The target was adenosylcobinamide-phosphate guanylyltransferase from Halobacteria.

Target sequence: MAGGRGTRLDTDGEKPLFPLAGRPLIDHVLDALDASGVASVVVATSPSTPETAAHVSVPTVETPGEGYVADLDAALADDRLARPTLTVAADLPLLTGAVLDRLRRAHESGSLTVAVPAARKHELGVSVDTTFDHDGRTVAPTGVNVVGGDPSRTLVVDEPRLAVNVNRPCDAAVARAWLRS

Starting binder: GIELDEEDYERLAEKAERIIRRQPELAAPEFRERLAKKVSALYALPPGYLDDLIEYIPEYRARRRQ

Predicted starting complex, target first:
Amino acid sequence: MAGGRGTRLDTDGEKPLFPLAGRPLIDHVLDALDASGVASVVVATSPSTPETAAHVSVPTVETPGEGYVADLDAALADDRLARPTLTVAADLPLLTGAVLDRLRRAHESGSLTVAVPAARKHELGVSVDTTFDHDGRTVAPTGVNVVGGDPSRTLVVDEPRLAVNVNRPCDAAVARAWLRS
Amino acid sequence: GIELDEEDYERLAEKAERIIRRQPELAAPEFRERLAKKVSALYALPPGYLDDLIEYIPEYRARRRQ
Repeated sequence: MAGGRGTRLDTDGEKPLFPLAGRPLIDHVLDALDASGVASVVVATSPSTPETAAHVSVPTVETPGEGYVADLDAALADDRLARPTLTVAADLPLLTGAVLDRLRRAHESGSLTVAVPAARKHELGVSVDTTFDHDGRTVAPTGVNVVGGDPSRTLVVDEPRLAVNVNRPCDAAVARAWLRS
Repeated sequence: GIELDEEDYERLAEKAERIIRRQPELAAPEFRERLAKKVSALYALPPGYLDDLIEYIPEYRARRRQ
């Protein structure tokens, strides 16, 4: 899902194209997907991200940019997408194919919300926006999900590469430092 | 974060109505949480949105109009 503007990143461009370690943010995510066992990749774009649509070399699906449900419905109507569908936010620059394949193997059926402990995000010094309780722990969604209907479950994975969503300058600094090492 | 707007909630309510047509028992107030979980699974919504869904789409989108 690559439909956002980068206003929280102090940029006047499209968030998926925000440069991180010399490459657009979305290219880090696309490289991870390419290195994984996923069969096909489609980038969901919106009227707010025309430059992202022109940039990527993988197939795109245009979404109306009218909210999460409408945009996901439009994206999932595309016949090029396998079912159940793995959805990945375009703001995970530390994602790898190995992490993606680990998550794919952990999925059995239905829908999956992948979350990390909120404490891990705090320890890494990245921002925390949305959290929820799972089994007595405060966790944050990663932006990696499987859409497959019932049943739905939450998988908590203490994986730092899933804890770094780049939303704010502090997040970008953490990701940039990781990629230099 | 995922931000759901009014149109998103209306679309979710339409999905809830379809689920109720197949499982009419889910229209009852005591199954409100179960209905919301079924709807949220259609889009892999994080559980943090469940309270909002319960408040917005109890049986009531279909039932309150009756």

All structures and binding changes here came from a model's predictions for each variant, not from measurement.

The first design put lysine in place of the binder's Glu7 in helix 1, and alanine in place of both Pro47 and Gly48 in helix 3. Predicted affinity was higher, and it became the incumbent, the design to build on and beat. Lys7 made no steady contact, but may have relieved repulsion between Glu7 and the target's Glu66. Packing against the target's Phe132 passed from position 47 to Ala48 and Tyr49. Either change could have contributed.

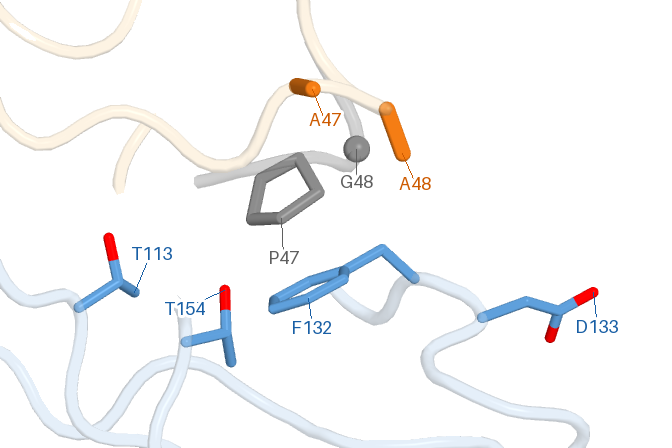
Alanine in place of Pro47 and Gly48 near the target's Phe132, with old side chains gray, new ones orange and target residues blue. Only one of the repeated predictions is pictured each time, with dashes for its possible hydrogen bonds; the discussion ignores those that don't recur across predictions.

Serine in place of Asp8, asparagine in place of Arg11 and methionine in place of Ala44 scored far below the incumbent. The model could not place this binder with confidence. Asp8 had hydrogen-bonded to the backbone of the target's Tyr68 and Val69, Arg11 had formed a salt bridge with its Glu66, and the loop residue Ala44 had fitted against its Asn145 and Val147. Lost polar contacts and crowding were both plausible causes.

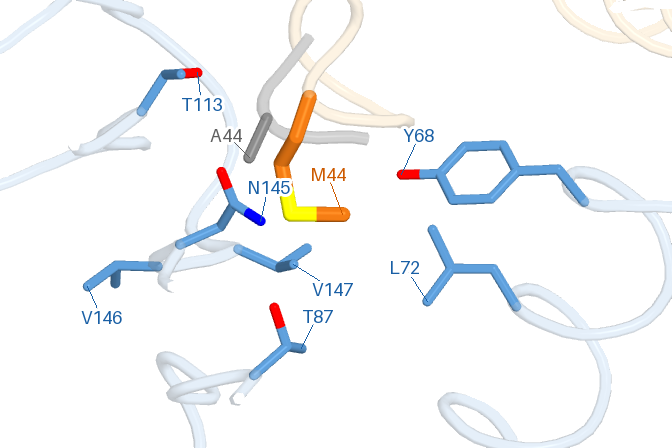
Methionine in place of Ala44, with the target's Thr113, Asn145 and Val147.

Tyrosine in place of Leu42, in helix 2, was predicted to strengthen binding and was kept. Leucine had only grazed the target's Val147, whereas tyrosine lay against its Arg83 and hydrogen-bonded to it through both side chain and backbone. That gain apparently outweighed contacts lost at the binder's Asp8 and Ala44.

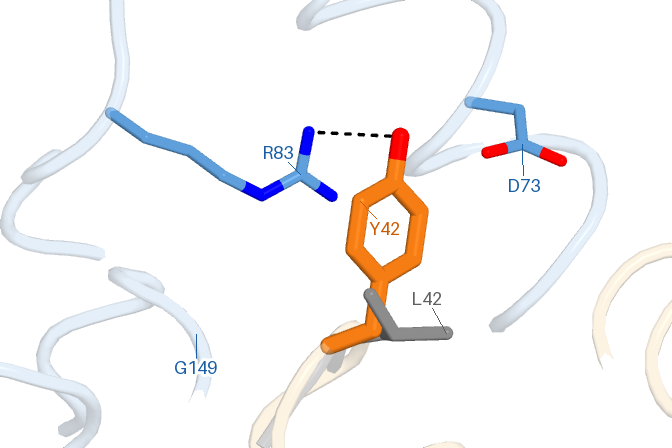
Tyrosine in place of Leu42, near the target's Asp73 and Arg83.

Threonine in place of the neighbouring Tyr43 was computed to be highly unfavorable. Tyrosine had rested against the target's Val69, Leu72 and Asp73, with a hydrogen bond to Asp73. Threonine was probably too short to span that helical surface, and no reliable binding arrangement emerged.

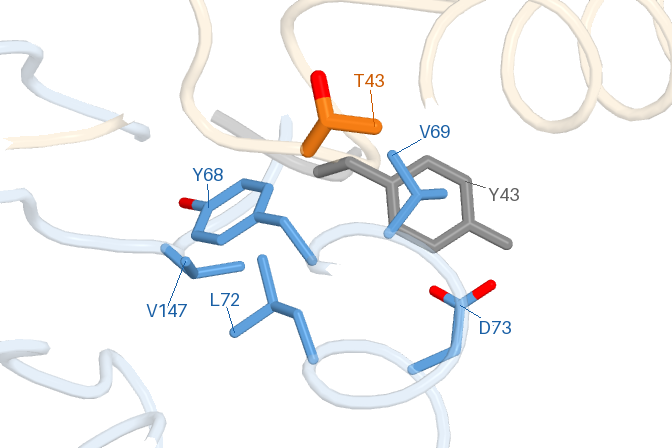
Threonine in place of Tyr43, with the target's Val69, Leu72 and Asp73.

With glutamate in place of Asp8 and arginine in place of Gln66, predicted affinity was much higher, and both were carried forward. In the incumbent, Asp8 had reached only the target's Val69. Glu8, one methylene longer, packed against the target's Gly67 and Val69 and hydrogen-bonded to the backbone of Tyr68, Val69 and Ala70. These residues begin a helix, where exposed amide groups typically welcome a carboxylate. The binder's position 66 had no steady contact before or after, so Glu8 was the likelier cause, though it was not tested alone.

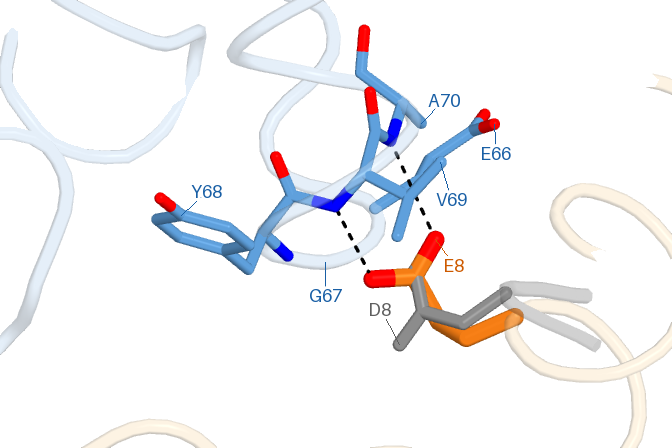
Glutamate in place of Asp8, beside target residues Glu66 to Ala70.

Glutamate in place of Lys7, histidine in place of Lys38 and aspartate in place of Ala41 were together predicted to weaken binding greatly. In helix 2, His38 lost the salt bridge to the target's Asp150, while Asp41 brought a negative charge close to that same residue. Trading attraction for repulsion could explain the drop. Glu7 made no lasting contact.

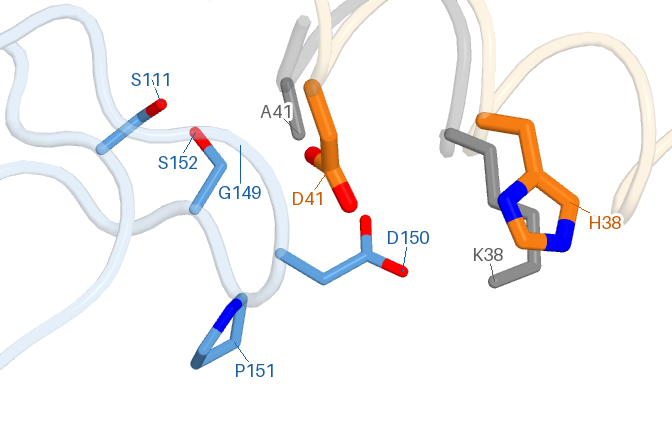
Aspartate in place of Ala41 and histidine in place of Lys38, near the target's Ser111 and Asp150.

A design with leucine in place of Ile2 and phenylalanine in place of Leu45 scored far below the incumbent. Both loop positions still touched the target's Tyr68, and Phe45 also reached its Val69. Elsewhere, the binder's Ala41 exchanged packing with the target's Ser152 for a backbone hydrogen bond to Gly149. These modest shifts did not explain the loss.

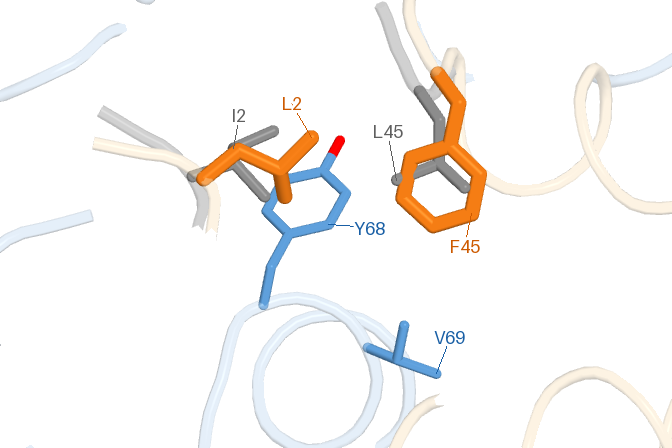
Phenylalanine in place of Leu45 and leucine in place of Ile2, with the target's Tyr68 and Val69.

Arginine in place of Glu8, with lysine in place of both Arg11 and Leu12, was predicted to be very harmful. The binder's placement became uncertain. The substitutions had reversed the charge facing the target's backbone amides, altered the partner of its Glu66, and put a charge where leucine had covered its Val69. Any of these might have dislodged helix 1.

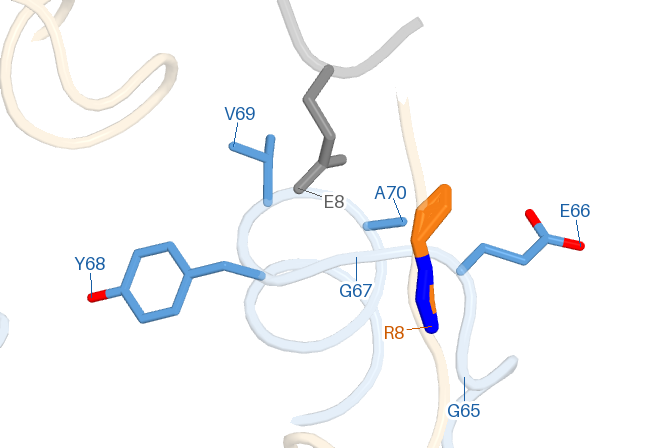
Arginine in place of Glu8, overlaid on the incumbent's pose beside target residues Gly65 to Ala70.

Phenylalanine in place of Glu8, on its own, gave much lower predicted affinity. The ring still touched the target's Val69, but the backbone hydrogen bonds were gone. This suggested that nonpolar packing could not stand in for the carboxylate.

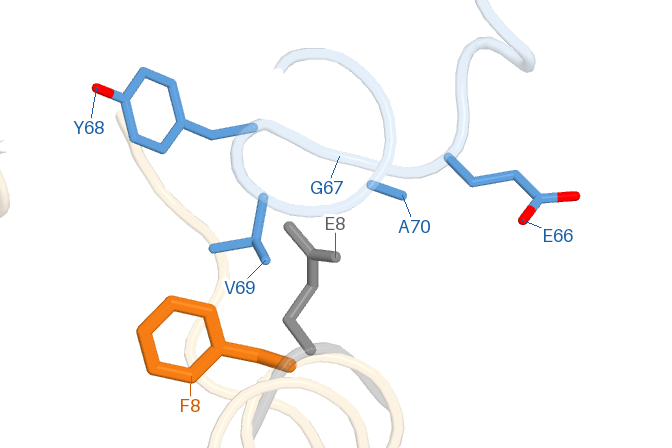
Phenylalanine in place of Glu8, with the target's Tyr68, Val69 and Ala70.

Next came phenylalanine in place of Leu12 and isoleucine in place of Tyr42, a pair computed to be strongly unfavorable. No trustworthy complex was predicted. Isoleucine lacked the ring and hydroxyl that tyrosine had offered the target's Arg83, and phenylalanine may have fitted less well than leucine against its Val69.

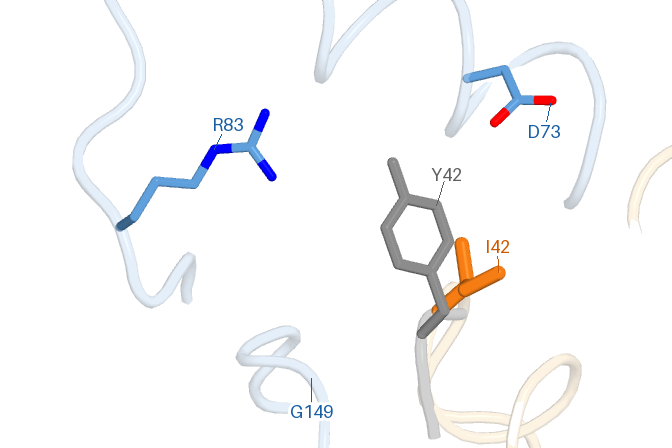
Isoleucine in place of Tyr42, near the target's Asp73 and Arg83.

Glutamine in place of Ile2, tryptophan in place of Arg11 and methionine in place of Ala47 were predicted to weaken binding sharply. Trp11 kept contact with the target's Ala70 but lost its Val69 and the salt bridge to Glu66. Gln2 left the target's Tyr68, and Met47 left its Phe132, which Ala47 had come to touch in the incumbent. The binder's Glu8 also lost part of its hold, so the damage may have been widely shared.

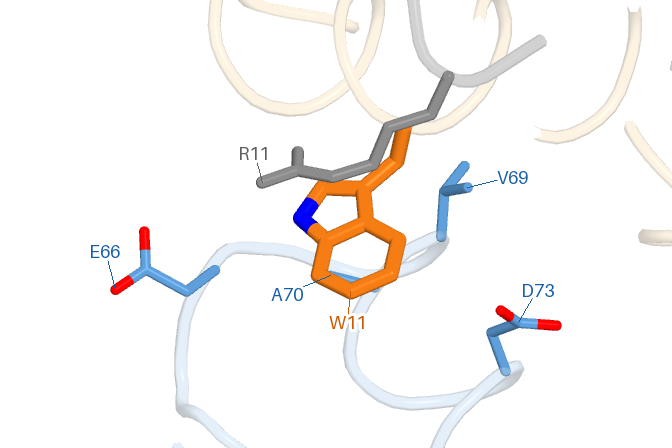
Tryptophan in place of Arg11, with the target's Glu66, Val69 and Ala70.

Threonine in place of Ala41 scored far below the incumbent. It retained the backbone hydrogen bond to the target's Ser111 and the packing against its Gly149, Asp150 and Ser152, so the contacts offered no explanation. A branched side chain may have suited this site, or helix 2 itself, less well than alanine.

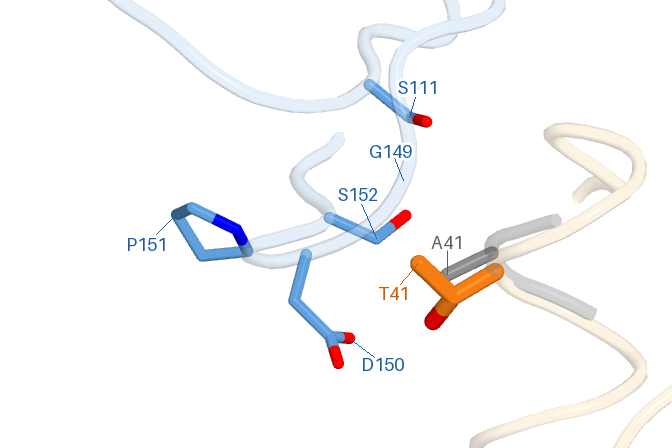
Threonine in place of Ala41, among the target's Ser111, Gly149, Asp150 and Ser152.

With phenylalanine in place of Ile2, histidine in place of Lys38 and valine in place of Ala48, predicted affinity was lower. Phe2 kept the target's Tyr68 and added its Thr113, Pro141 and Asn145. Val48 stayed against the target's Phe132, although Ala47 came away, and His38 made a hydrogen bond to the target's Asp150 instead of a salt bridge. The added contacts apparently did not make up for the losses.

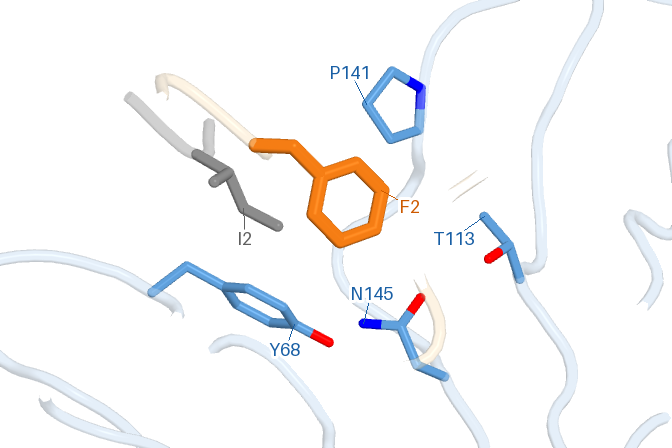
Phenylalanine in place of Ile2, with the target's Tyr68, Thr113, Pro141 and Asn145.

Leucine in place of Glu8 and serine in place of Pro46 were computed to be very unfavorable. The model found no convincing way to dock the binder. Leucine's side chain could not accept hydrogen bonds from the target's backbone. Pro46 had only brushed the target, but its rigidity may have helped shape the binder's loop.

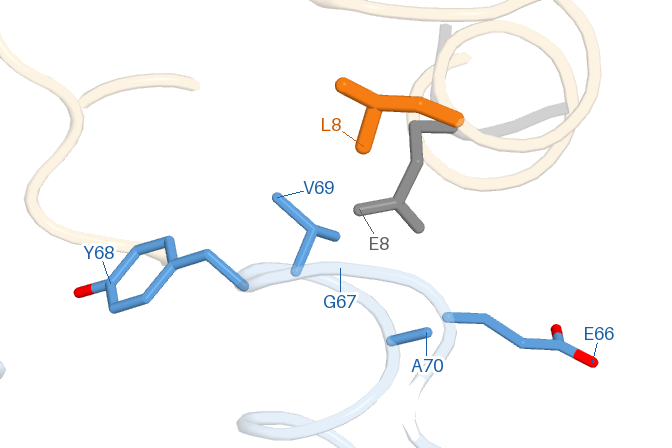
Leucine in place of Glu8, beside target residues Glu66 to Ala70.

Lysine in place of Leu4, tryptophan in place of Leu12 and methionine in place of Tyr43 were predicted to be severely harmful. The binding geometry was left unresolved. Methionine could not reproduce tyrosine's ring or its hydrogen bond to the target's Asp73. The other substitutions brought charge and bulk to positions near the target's nonpolar Val69, which may have added to the cost.

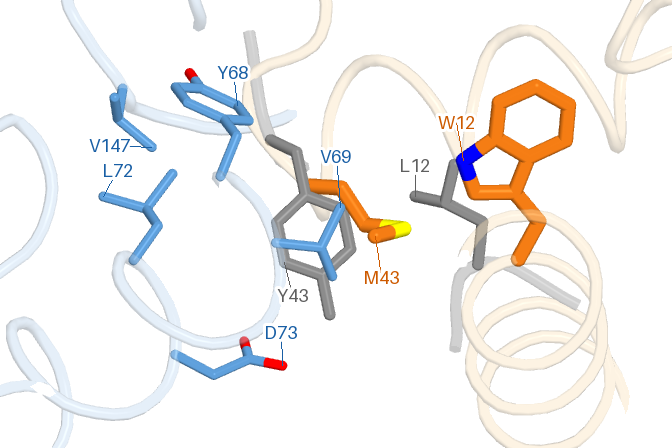
Methionine in place of Tyr43 and tryptophan in place of Leu12, overlaid on the incumbent's pose near the target's Val69, Leu72 and Asp73.

For lysine in place of Glu8, asparagine in place of Arg11 and glutamine in place of Tyr42, predicted affinity was far lower. The replaced residues had engaged the target's helix backbone, Glu66 and Arg83, respectively. With all of them changed and no dependable structure, their effects could not be separated.

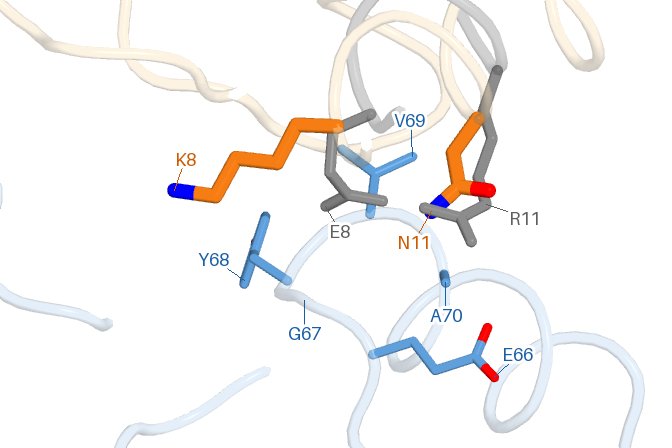
Lysine in place of Glu8 and asparagine in place of Arg11, beside target residues Glu66 to Ala70.

The best design was the fifth, which carried Lys7, Glu8, Tyr42, Ala47, Ala48 and Arg66. It scored far above the starting binder, and its interface was predicted with confidence.

Final binder: GIELDEKEYERLAEKAERIIRRQPELAAPEFRERLAKKVSAYYALPAAYLDDLIEYIPEYRARRRR

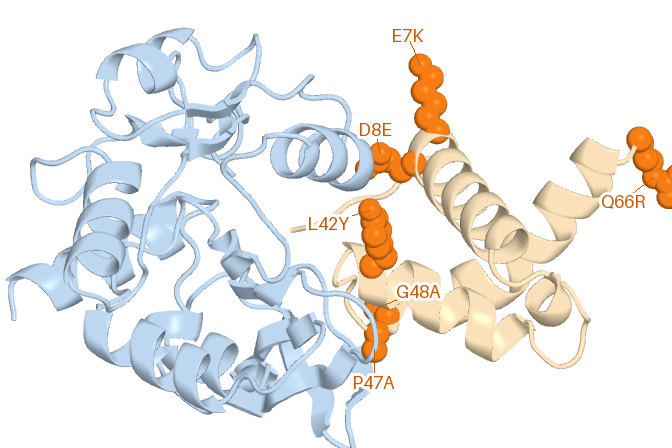
The final complex, with the target pale blue, the binder pale orange and side chains that differ from the start as orange spheres.

The predictions favored a binder that held the target's Glu66 to Asp73 stretch with both helix 1 and helix 2. On helix 1, that meant glutamate at position 8 to meet the backbone amides, supported by Arg11 against the target's Glu66 and Leu12 against its Val69, although those two were never changed alone. On helix 2, single substitutions supported tyrosine at 43 for the target's Val69, Leu72 and Asp73, tyrosine at 42 for its Arg83, and a small alanine at 41. Less direct evidence favored Lys38 opposite the target's Asp150, the aliphatic Ile2 and Leu45 around its Tyr68, and alanines at 47 and 48 against its Phe132.

The predictions argued against nonpolar or positive side chains at binder position 8, replacing either tyrosine, enlarging Ala41, and placing negative charge close to the target's Asp150. Extra bulk was no reliable route to higher predicted affinity, even when it added contacts.